# Minibinder substitutions against an RNA-binding S4 domain-containing protein

The target is an RNA-binding S4 domain-containing protein from Verrucomicrobiota.

Target sequence: MRLDQWLWCVRLYKSRSIAVEAIRAGHVKIGDAETKPAREVHPGDVVHARVGDHVRVLKAIGAPRSRVSAREVPGFAEDLTPPPVPAPPPGLGEPMVARRPRGAGRPTKRERRQIDGLLGA

Starting binder: SKEELLEELQNDYDDFRDDYITYIKLVRKRRRKSGKPISDIDIDIMKDMAEYKRELEEKIRKLLQ

Computed backbone of the complex, before any changes:
């Protein structure tokens, strides 16, 4: 299965066209190497993919025949993404979001829309 | 449960349908602006989207029987 298809099938990208664009932009690597949309996915491949401001790390278990449901994804891709580094408890948000929201550690609606735009939502 | 599975499939279908429509419009716009035939990769992507659409519809249809 092509890498661009696989990324769509395991739901890492919302559409196959977004997956192609991400690979061509150098946002997707297998191991330490940039790759191409037509690269064949093999069991044991470790895929690093930039999704918005985050990097996802998936180990290929297998190739599904088509795009699968979210509950089926763990049968084909093992999520190895490191957890986010916790922010220091005091001082979070003081420079610019200090007082208003209880949104510490949570992206704003504007940041969410920007992330969704990069994924092609 | 059957009801939960149906809801998941219907949500997937609704999200996909919006993406499918948006992608078709983009491909048509690119063809009009360039005057060139639809690219091989766009054709392959459209085939995958059409097959996935049929698969979701069939799964939903079977659960509604």
């Amino acid at each position: 299965m092509r890498l661009d298809q696989w990324l769509w099938c395991v739901r890492l990208y919302k559409s196959r066209s977004i997956a192609v664009e991400a690979i061509r932009a150098g946002h997707v690597k297998i191991g330490d190497a940039e790759t191409k949309p037509a690269r064949e996915v093999h069991p044991g491949d470790v895929v690093h993919a930039r999704v918005g401001d985050h990097v996802r790390v998936l180990k290929a278990i297998g190739a599904p025949r088509s795009r699968v449901s979210a509950r089926e994804v763990p049968g084909f891709a093992e999520d190895l993404t490191p957890p986010p580094v916790p922010a220091p408890p005091p001082g979070l948000g003081e420079p610019m979001v200090a007082r208003r929201p209880r949104g510490a550690g949570r992206p704003t609606k504007r940041e969410r829309r920007q992330i969704d735009g990069l994924l092609g939502a | 449960s059957k009801e939960e599975l149906l809801e998941e499939l219907q949500n997937d279908y609704d999200d996909f349908r919006d993406d499918y429509i948006t992608y078709i419009k983009l491909v048509r716009k690119r063809r009009r602006k360039s005057g060139k035939p639809i690219s091989d990769i766009d054709i392959d992507i459209m085939k995958d989207m059409a097959e996935y659409k049929r698969e979701l519809e069939e799964k939903i249809r079977k659960l509604l029987q």

All structures and effects on binding described here are computed predictions, not measurements.

## 1. D15E and E51N

The starting binder is the first reference. Neither its D15, on helix 1, nor its E51, on helix 2, has a steady target contact. With D15E and E51N, predicted binding is improved.

E15 grazes target K109, N51 brushes target S66, and binder D44 gains a backbone hydrogen bond with target R16. These modest changes do not reveal which substitution matters. Both carry forward in the new reference.

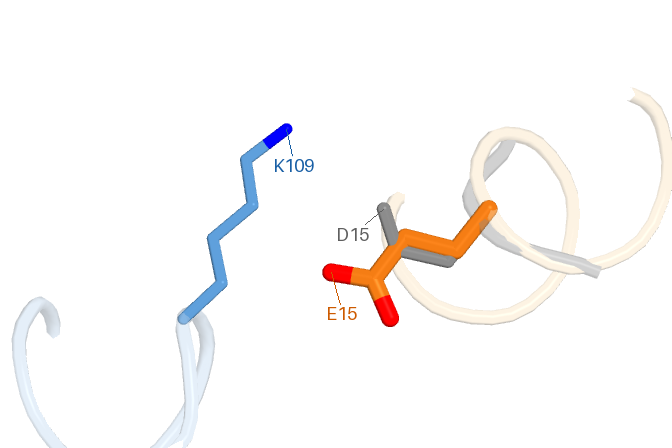
D15E near target K109, with the old binder laid onto the new pose; the old side chain is gray, the new one orange and target residues blue. Here and below, any dashes link polar atoms that lie close in one sampled model; the discussion ignores those that don't recur across predictions.

## 2. E15Q and D48Y

E15Q alters a residue that only grazes target K109. D48Y replaces an aspartate that hydrogen-bonds to target Q5, rests against W8 and R16, and forms a salt bridge with R16. The candidate is strongly disfavored by the calculation.

No reliable pose emerges. Exchanging a small, well-connected acid for a bulky ring is the likelier cause, though E15Q may contribute. The reference stands.

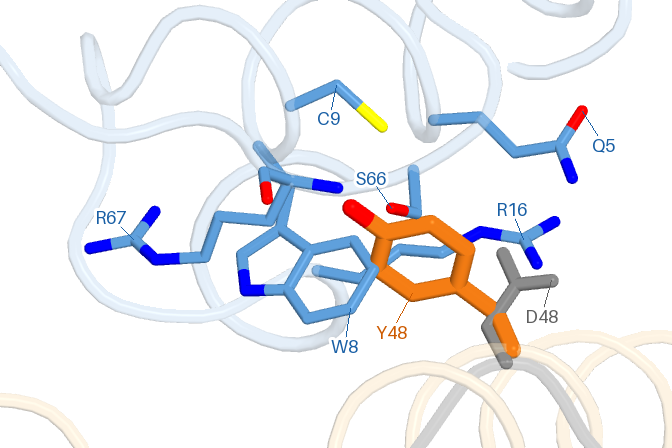
D48Y laid onto the earlier pose, among target Q5, W8, C9, R16, S66 and R67.

## 3. D19W

Binder D19, on helix 1, forms a salt bridge with target K14. Tryptophan here is predicted to diminish binding sharply.

The binder can no longer be placed with confidence, and W19 is dropped. The large indole probably suits this polar spot poorly, removing the charge pair without supplying a useful replacement.

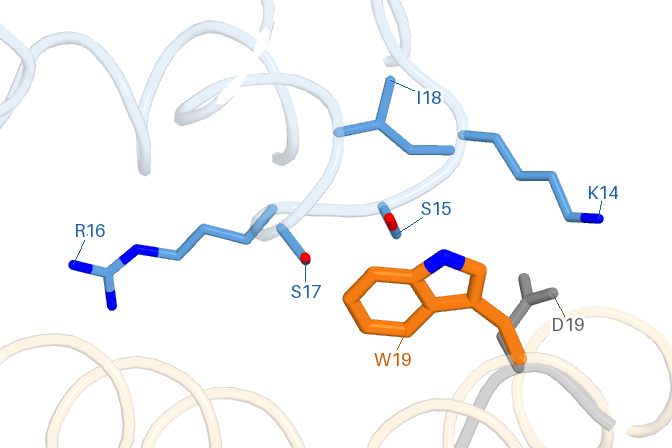
D19W laid onto the earlier pose, beside target K14, S15, R16, S17 and I18.

## 4. E8Y and I45V

E8Y replaces the helix 1 glutamate paired with target R71, while I45V shortens a helix 2 residue lying against target R16 and S17. This candidate comes out far behind in the prediction.

Its pose is uncertain, and neither substitution is kept. A lost salt bridge, looser packing or both could be responsible.

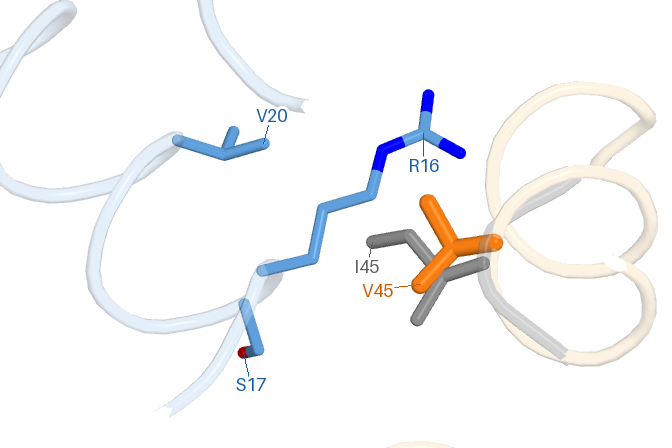
I45V laid onto the earlier pose, with target R16, S17 and V20.

## 5. L26I and Y52D

Binder L26 has no steady partner, whereas Y52, on helix 2, lies against target W8 and R67. Together, L26I and Y52D are expected to hurt binding badly.

No dependable pose is found, so the reference stays. Loss of the aromatic ring is a plausible cause, since aspartate offers little surface to a tryptophan or an arginine, but Y52D is not tested alone.

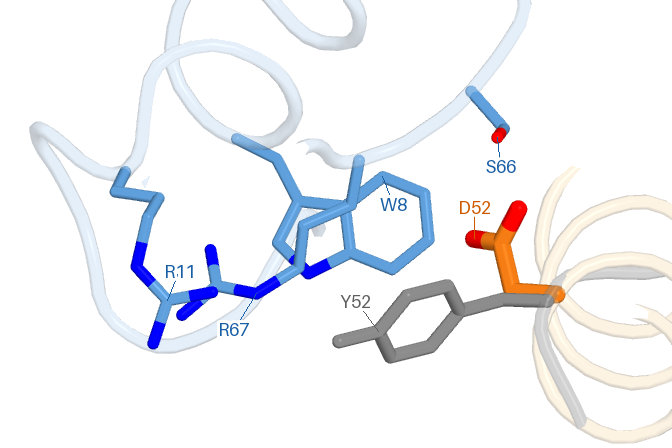
Y52D laid onto the earlier pose, with target W8, R11, S66 and R67.

## 6. D19N and K47R

D19N neutralizes the aspartate paired with target K14. K47R changes a helix 2 lysine with no lasting target contact. The calculation favors this candidate.

N19 hydrogen-bonds to the backbone of target K14 and sits against S15, while binder R47 remains unengaged. The pose shifts: binder E15 gains a salt bridge with target R67, and binder D44 loses its backbone hydrogen bond with target R16. Unlike aspartate, an amide side chain can donate a hydrogen bond, which may encourage this arrangement, although the substitutions are not separated. Both join the reference.

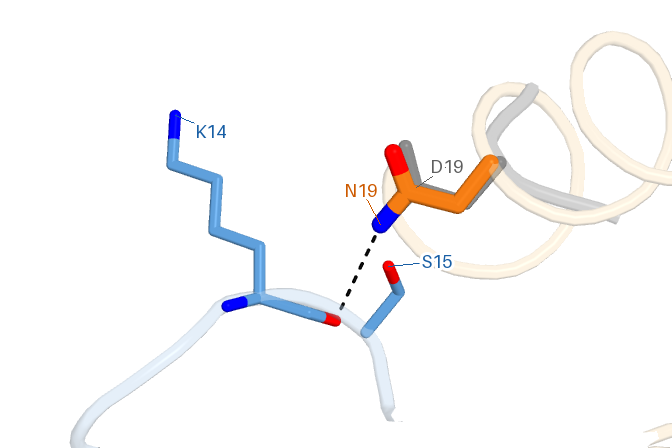
D19N with target K14 and S15, the old binder laid onto the new pose.

## 7. D18E

Binder D18, on helix 1, makes no steady contact with the target. When it is lengthened to glutamate, predicted binding is essentially unchanged.

The pose moves, but E18 finds no partner either, which probably explains the indifference. The reference keeps D18.

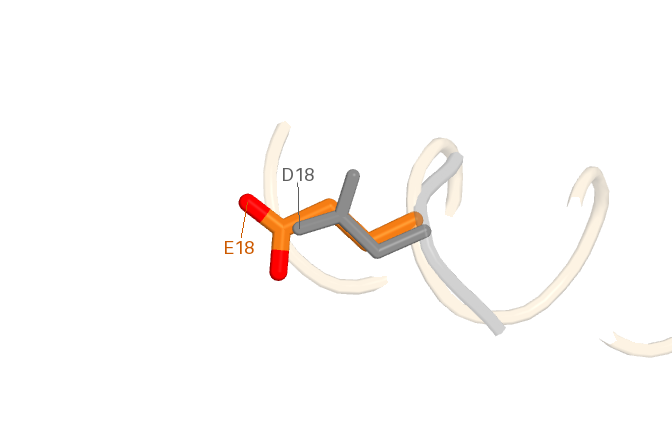
D18E, with no target residue close enough to be drawn.

## 8. D14A and E55L

D14A trims an unengaged helix 1 residue, and E55L replaces a helix 2 glutamate that hydrogen-bonds to target S66. The candidate comes out about level in the prediction.

A14 stays free of the target and L55 only skims target S66, suggesting that this hydrogen bond contributes little. Neither substitution is adopted.

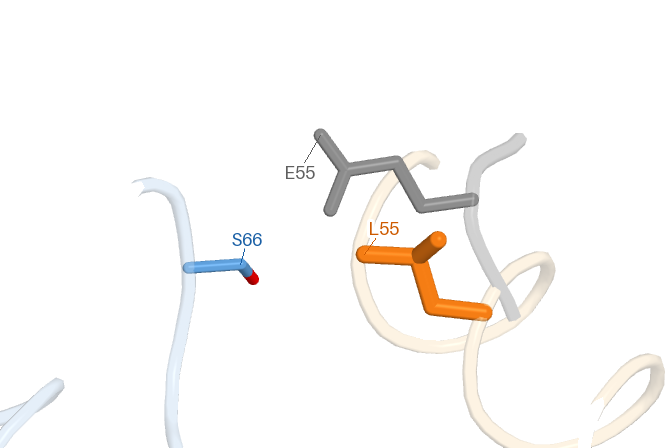
E55L beside target S66.

## 9. E15N and N19S

Binder E15 lies against target K14 and pairs with R67, while binder N19 engages the backbone of target K14 and touches S15. With E15N and N19S, predicted binding is greatly reduced.

Neither new residue holds a steady contact. Both are probably too short to reach the old partners, and N15 also lacks the charge for a salt bridge. The pair is discarded.

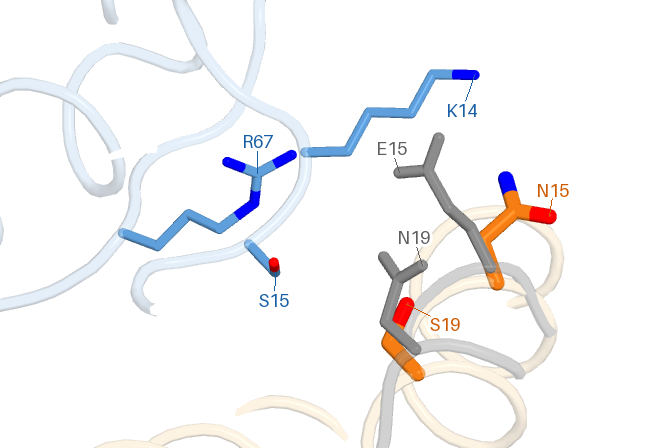
N19S and E15N with target K14, S15 and R67.

## 10. E15V and R32K

E15V removes the glutamate that meets target K14 and R67. R32K is a conservative exchange at a helix 1 position without a target partner. The prediction puts this candidate far behind, and the reference is retained.

Neither V15 nor K32 engages the target. The loss more likely stems from position 15, where a short nonpolar side chain cannot pair with arginine.

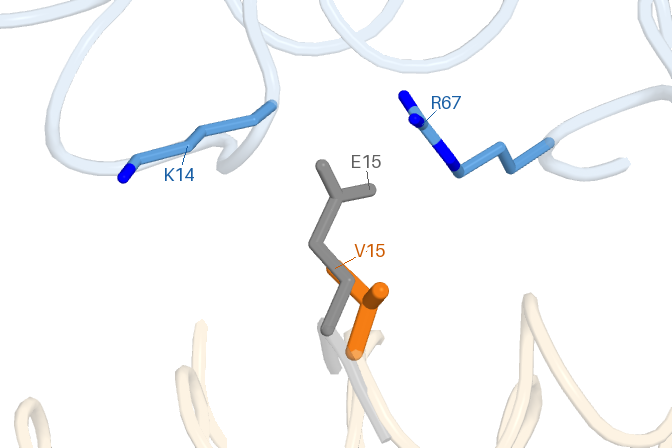
E15V with target K14 and R67.

## 11. L26K

In the reference, L26 on binder helix 1 makes only glancing contact with target E21. Replacing it with lysine is predicted to boost binding.

K26 forms a salt bridge with target E21. As the sole substitution it earns the credit, probably because a long, positive side chain complements an acid on this largely basic surface. The candidate becomes the reference.

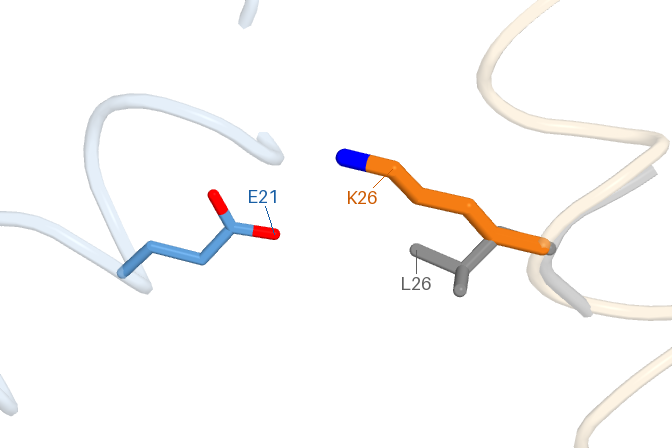
L26K beside target E21.

## 12. K33D and I41L

K33D reverses a helix 1 charge that has no target partner. I41L reshapes a helix 2 residue that lightly touches target R2, D4 and R16. Predicted binding stays about the same.

The pose shifts and L41 settles against target V20, while D33 remains unengaged. The new hydrophobic contact may simply offset the light ones it replaces. Neither substitution carries forward.

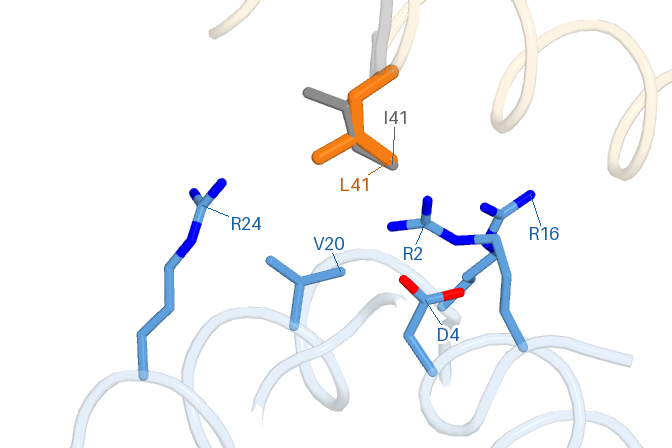
I41L among target R2, D4, R16, V20 and R24.

## 13. L5E

Binder L5, early in helix 1, just brushes target R71. Glutamate here is expected neither to help nor to hurt appreciably.

E5 is likewise only in fleeting contact with target R71. An opposite charge nearby seems to add little unless a salt bridge actually forms. The reference keeps L5.

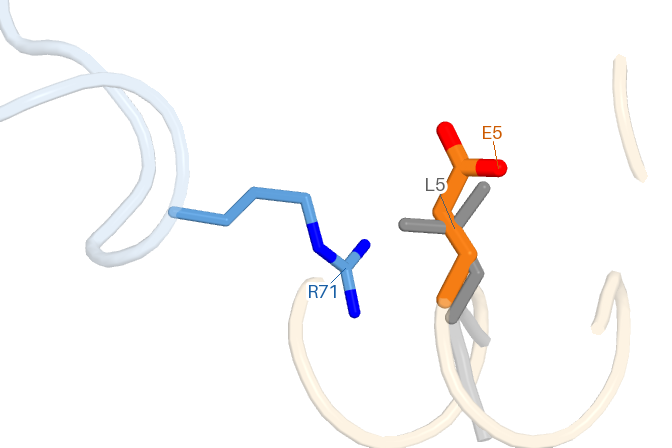
L5E near target R71.

## 14. E15N and Y23R

E15N changes the partner of target K14 and R67, and Y23R replaces a helix 1 ring resting on target S17. The calculation heavily disfavors the combination, which is set aside.

The binder adopts a different pose, where N15 has no stable contact and R23 hardly reaches target S17. Losing the glutamate fits the earlier results at position 15, and an added positive charge near a basic surface may compound it.

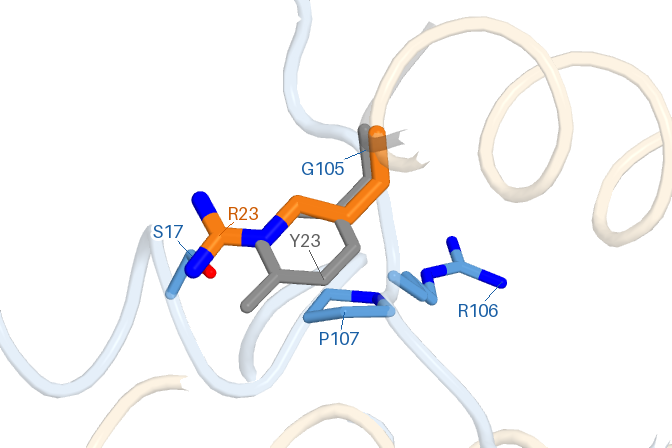
Y23R with target S17, G105, R106 and P107, the old binder laid onto the new pose.

## 15. D14A and K53Q

Neither binder D14, on helix 1, nor K53, on helix 2, has a persistent target contact. D14A with K53Q leaves predicted binding roughly unchanged.

Although the pose shifts, A14 and Q53 remain unengaged, so these charges appear dispensable at the interface. The reference stays as it is.

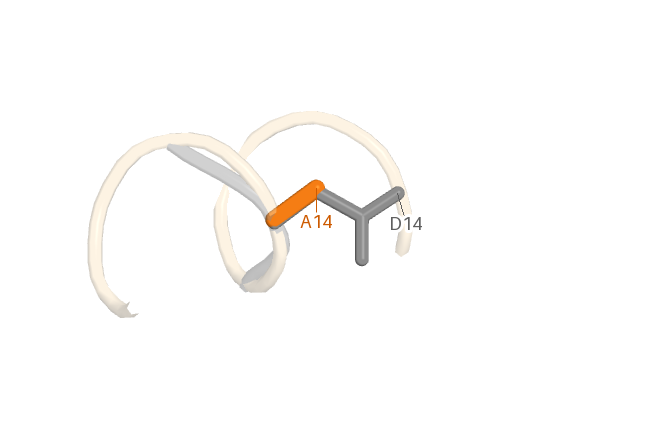
D14A, with the old binder laid onto the new pose and no target residue near enough to draw.

## 16. D14A and D18E

This candidate combines D14A and D18E, a turn apart on helix 1, where neither aspartate steadily touches the target. The calculation shows no real preference between it and the reference.

The new residues also lack partners, consistent with both positions lying outside the interface. Neither is retained.

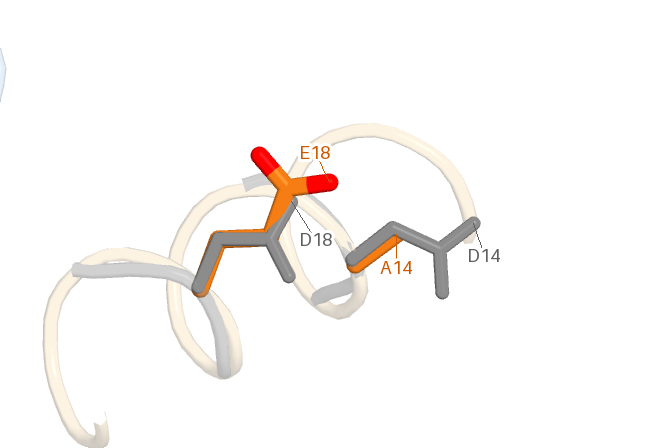
D14A and D18E, with no target residue within drawing distance.

## 17. D44L and I45Y

On helix 2, binder D44 lies along target R16 and forms a salt bridge with it, while I45 nestles against target R16 and S17. D44L with I45Y is predicted to diminish binding severely.

The candidate has no trustworthy pose and is dropped. Leucine cannot pair with arginine, and tyrosine may crowd the space that isoleucine fills, but their shares of the loss are unknown.

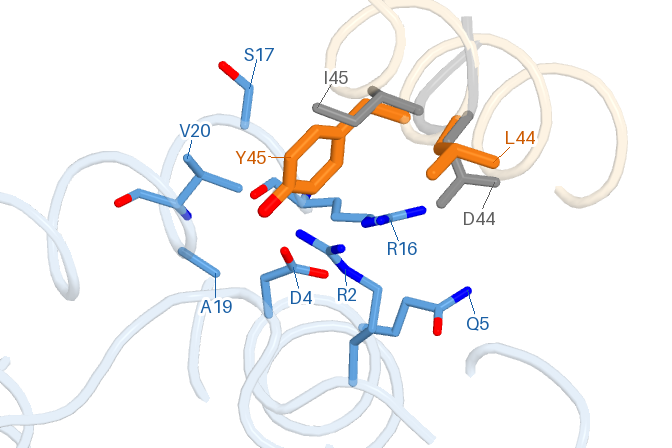
I45Y and D44L laid onto the earlier pose, with target R2, D4, Q5, R16, S17, A19 and V20.

## 18. Y23Q and Y52F

Y23Q replaces the ring resting on target S17, and Y52F removes the hydroxyl from the ring against target W8 and R67. Predicted binding is much reduced, and neither substitution is kept.

In a shifted pose, Q23 hydrogen-bonds to target S17 and F52 preserves the packing with target W8 and R67. These contacts do not explain so large a drop. The ring at position 23, the hydroxyl at 52 or both may matter.

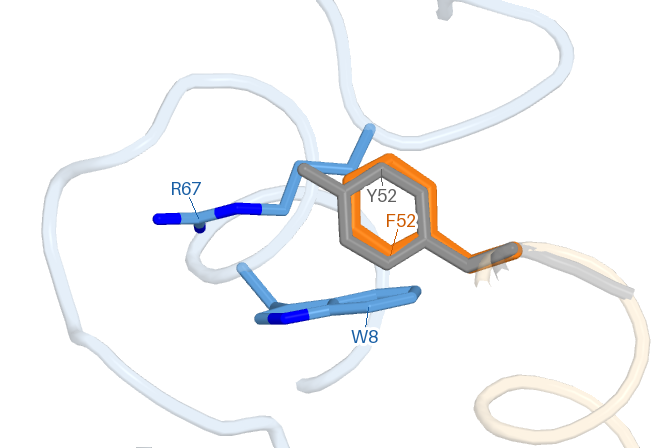
Y52F with target W8 and R67, the old binder laid onto the new pose.

## Final design and what the target wants

The best design is candidate 11, which carries D15E, D19N, L26K, K47R and E51N. It comes out far ahead of the starting binder in the prediction, with a confidently modelled interface.

Final binder: SKEELLEELQNDYDEFRDNYITYIKKVRKRRRKSGKPISDIDIDIMRDMANYKRELEEKIRKLLQ

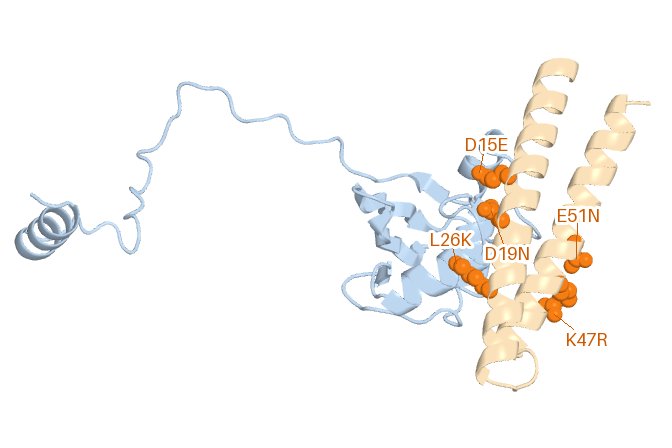
The whole final complex, with the target pale blue, the binder pale orange and side chains that differ from the start as orange spheres.

The predictions favor a binder that meets this arginine-rich site with well-placed acids. On helix 1, E8, D12 and E15 pair with target R71, R11 and R67 respectively, although D12 is never varied. On helix 2, D44 and D48 both pair with target R16, and D48 also engages target Q5 and W8. Elsewhere the preferred chemistry differs: a neutral asparagine at binder position 19 reaches the backbone of target K14, and a lysine at 26 complements target E21.

For packing, the calculations favor keeping I45 against target R16 and S17, Y23 against target S17, and Y52 against target W8 and R67. Much of this evidence comes from paired substitutions, so individual contributions remain inferred.

The predictions argue against replacing E15 with a neutral residue, putting tryptophan at 19, trading the acids at 8, 44 or 48 for large uncharged side chains, or assuming that conservative changes to the packing residues are safe. The substitutions tried at binder positions 5, 14, 18, 33, 41, 53 and 55 make little difference to predicted binding, so those positions appear to offer the most freedom.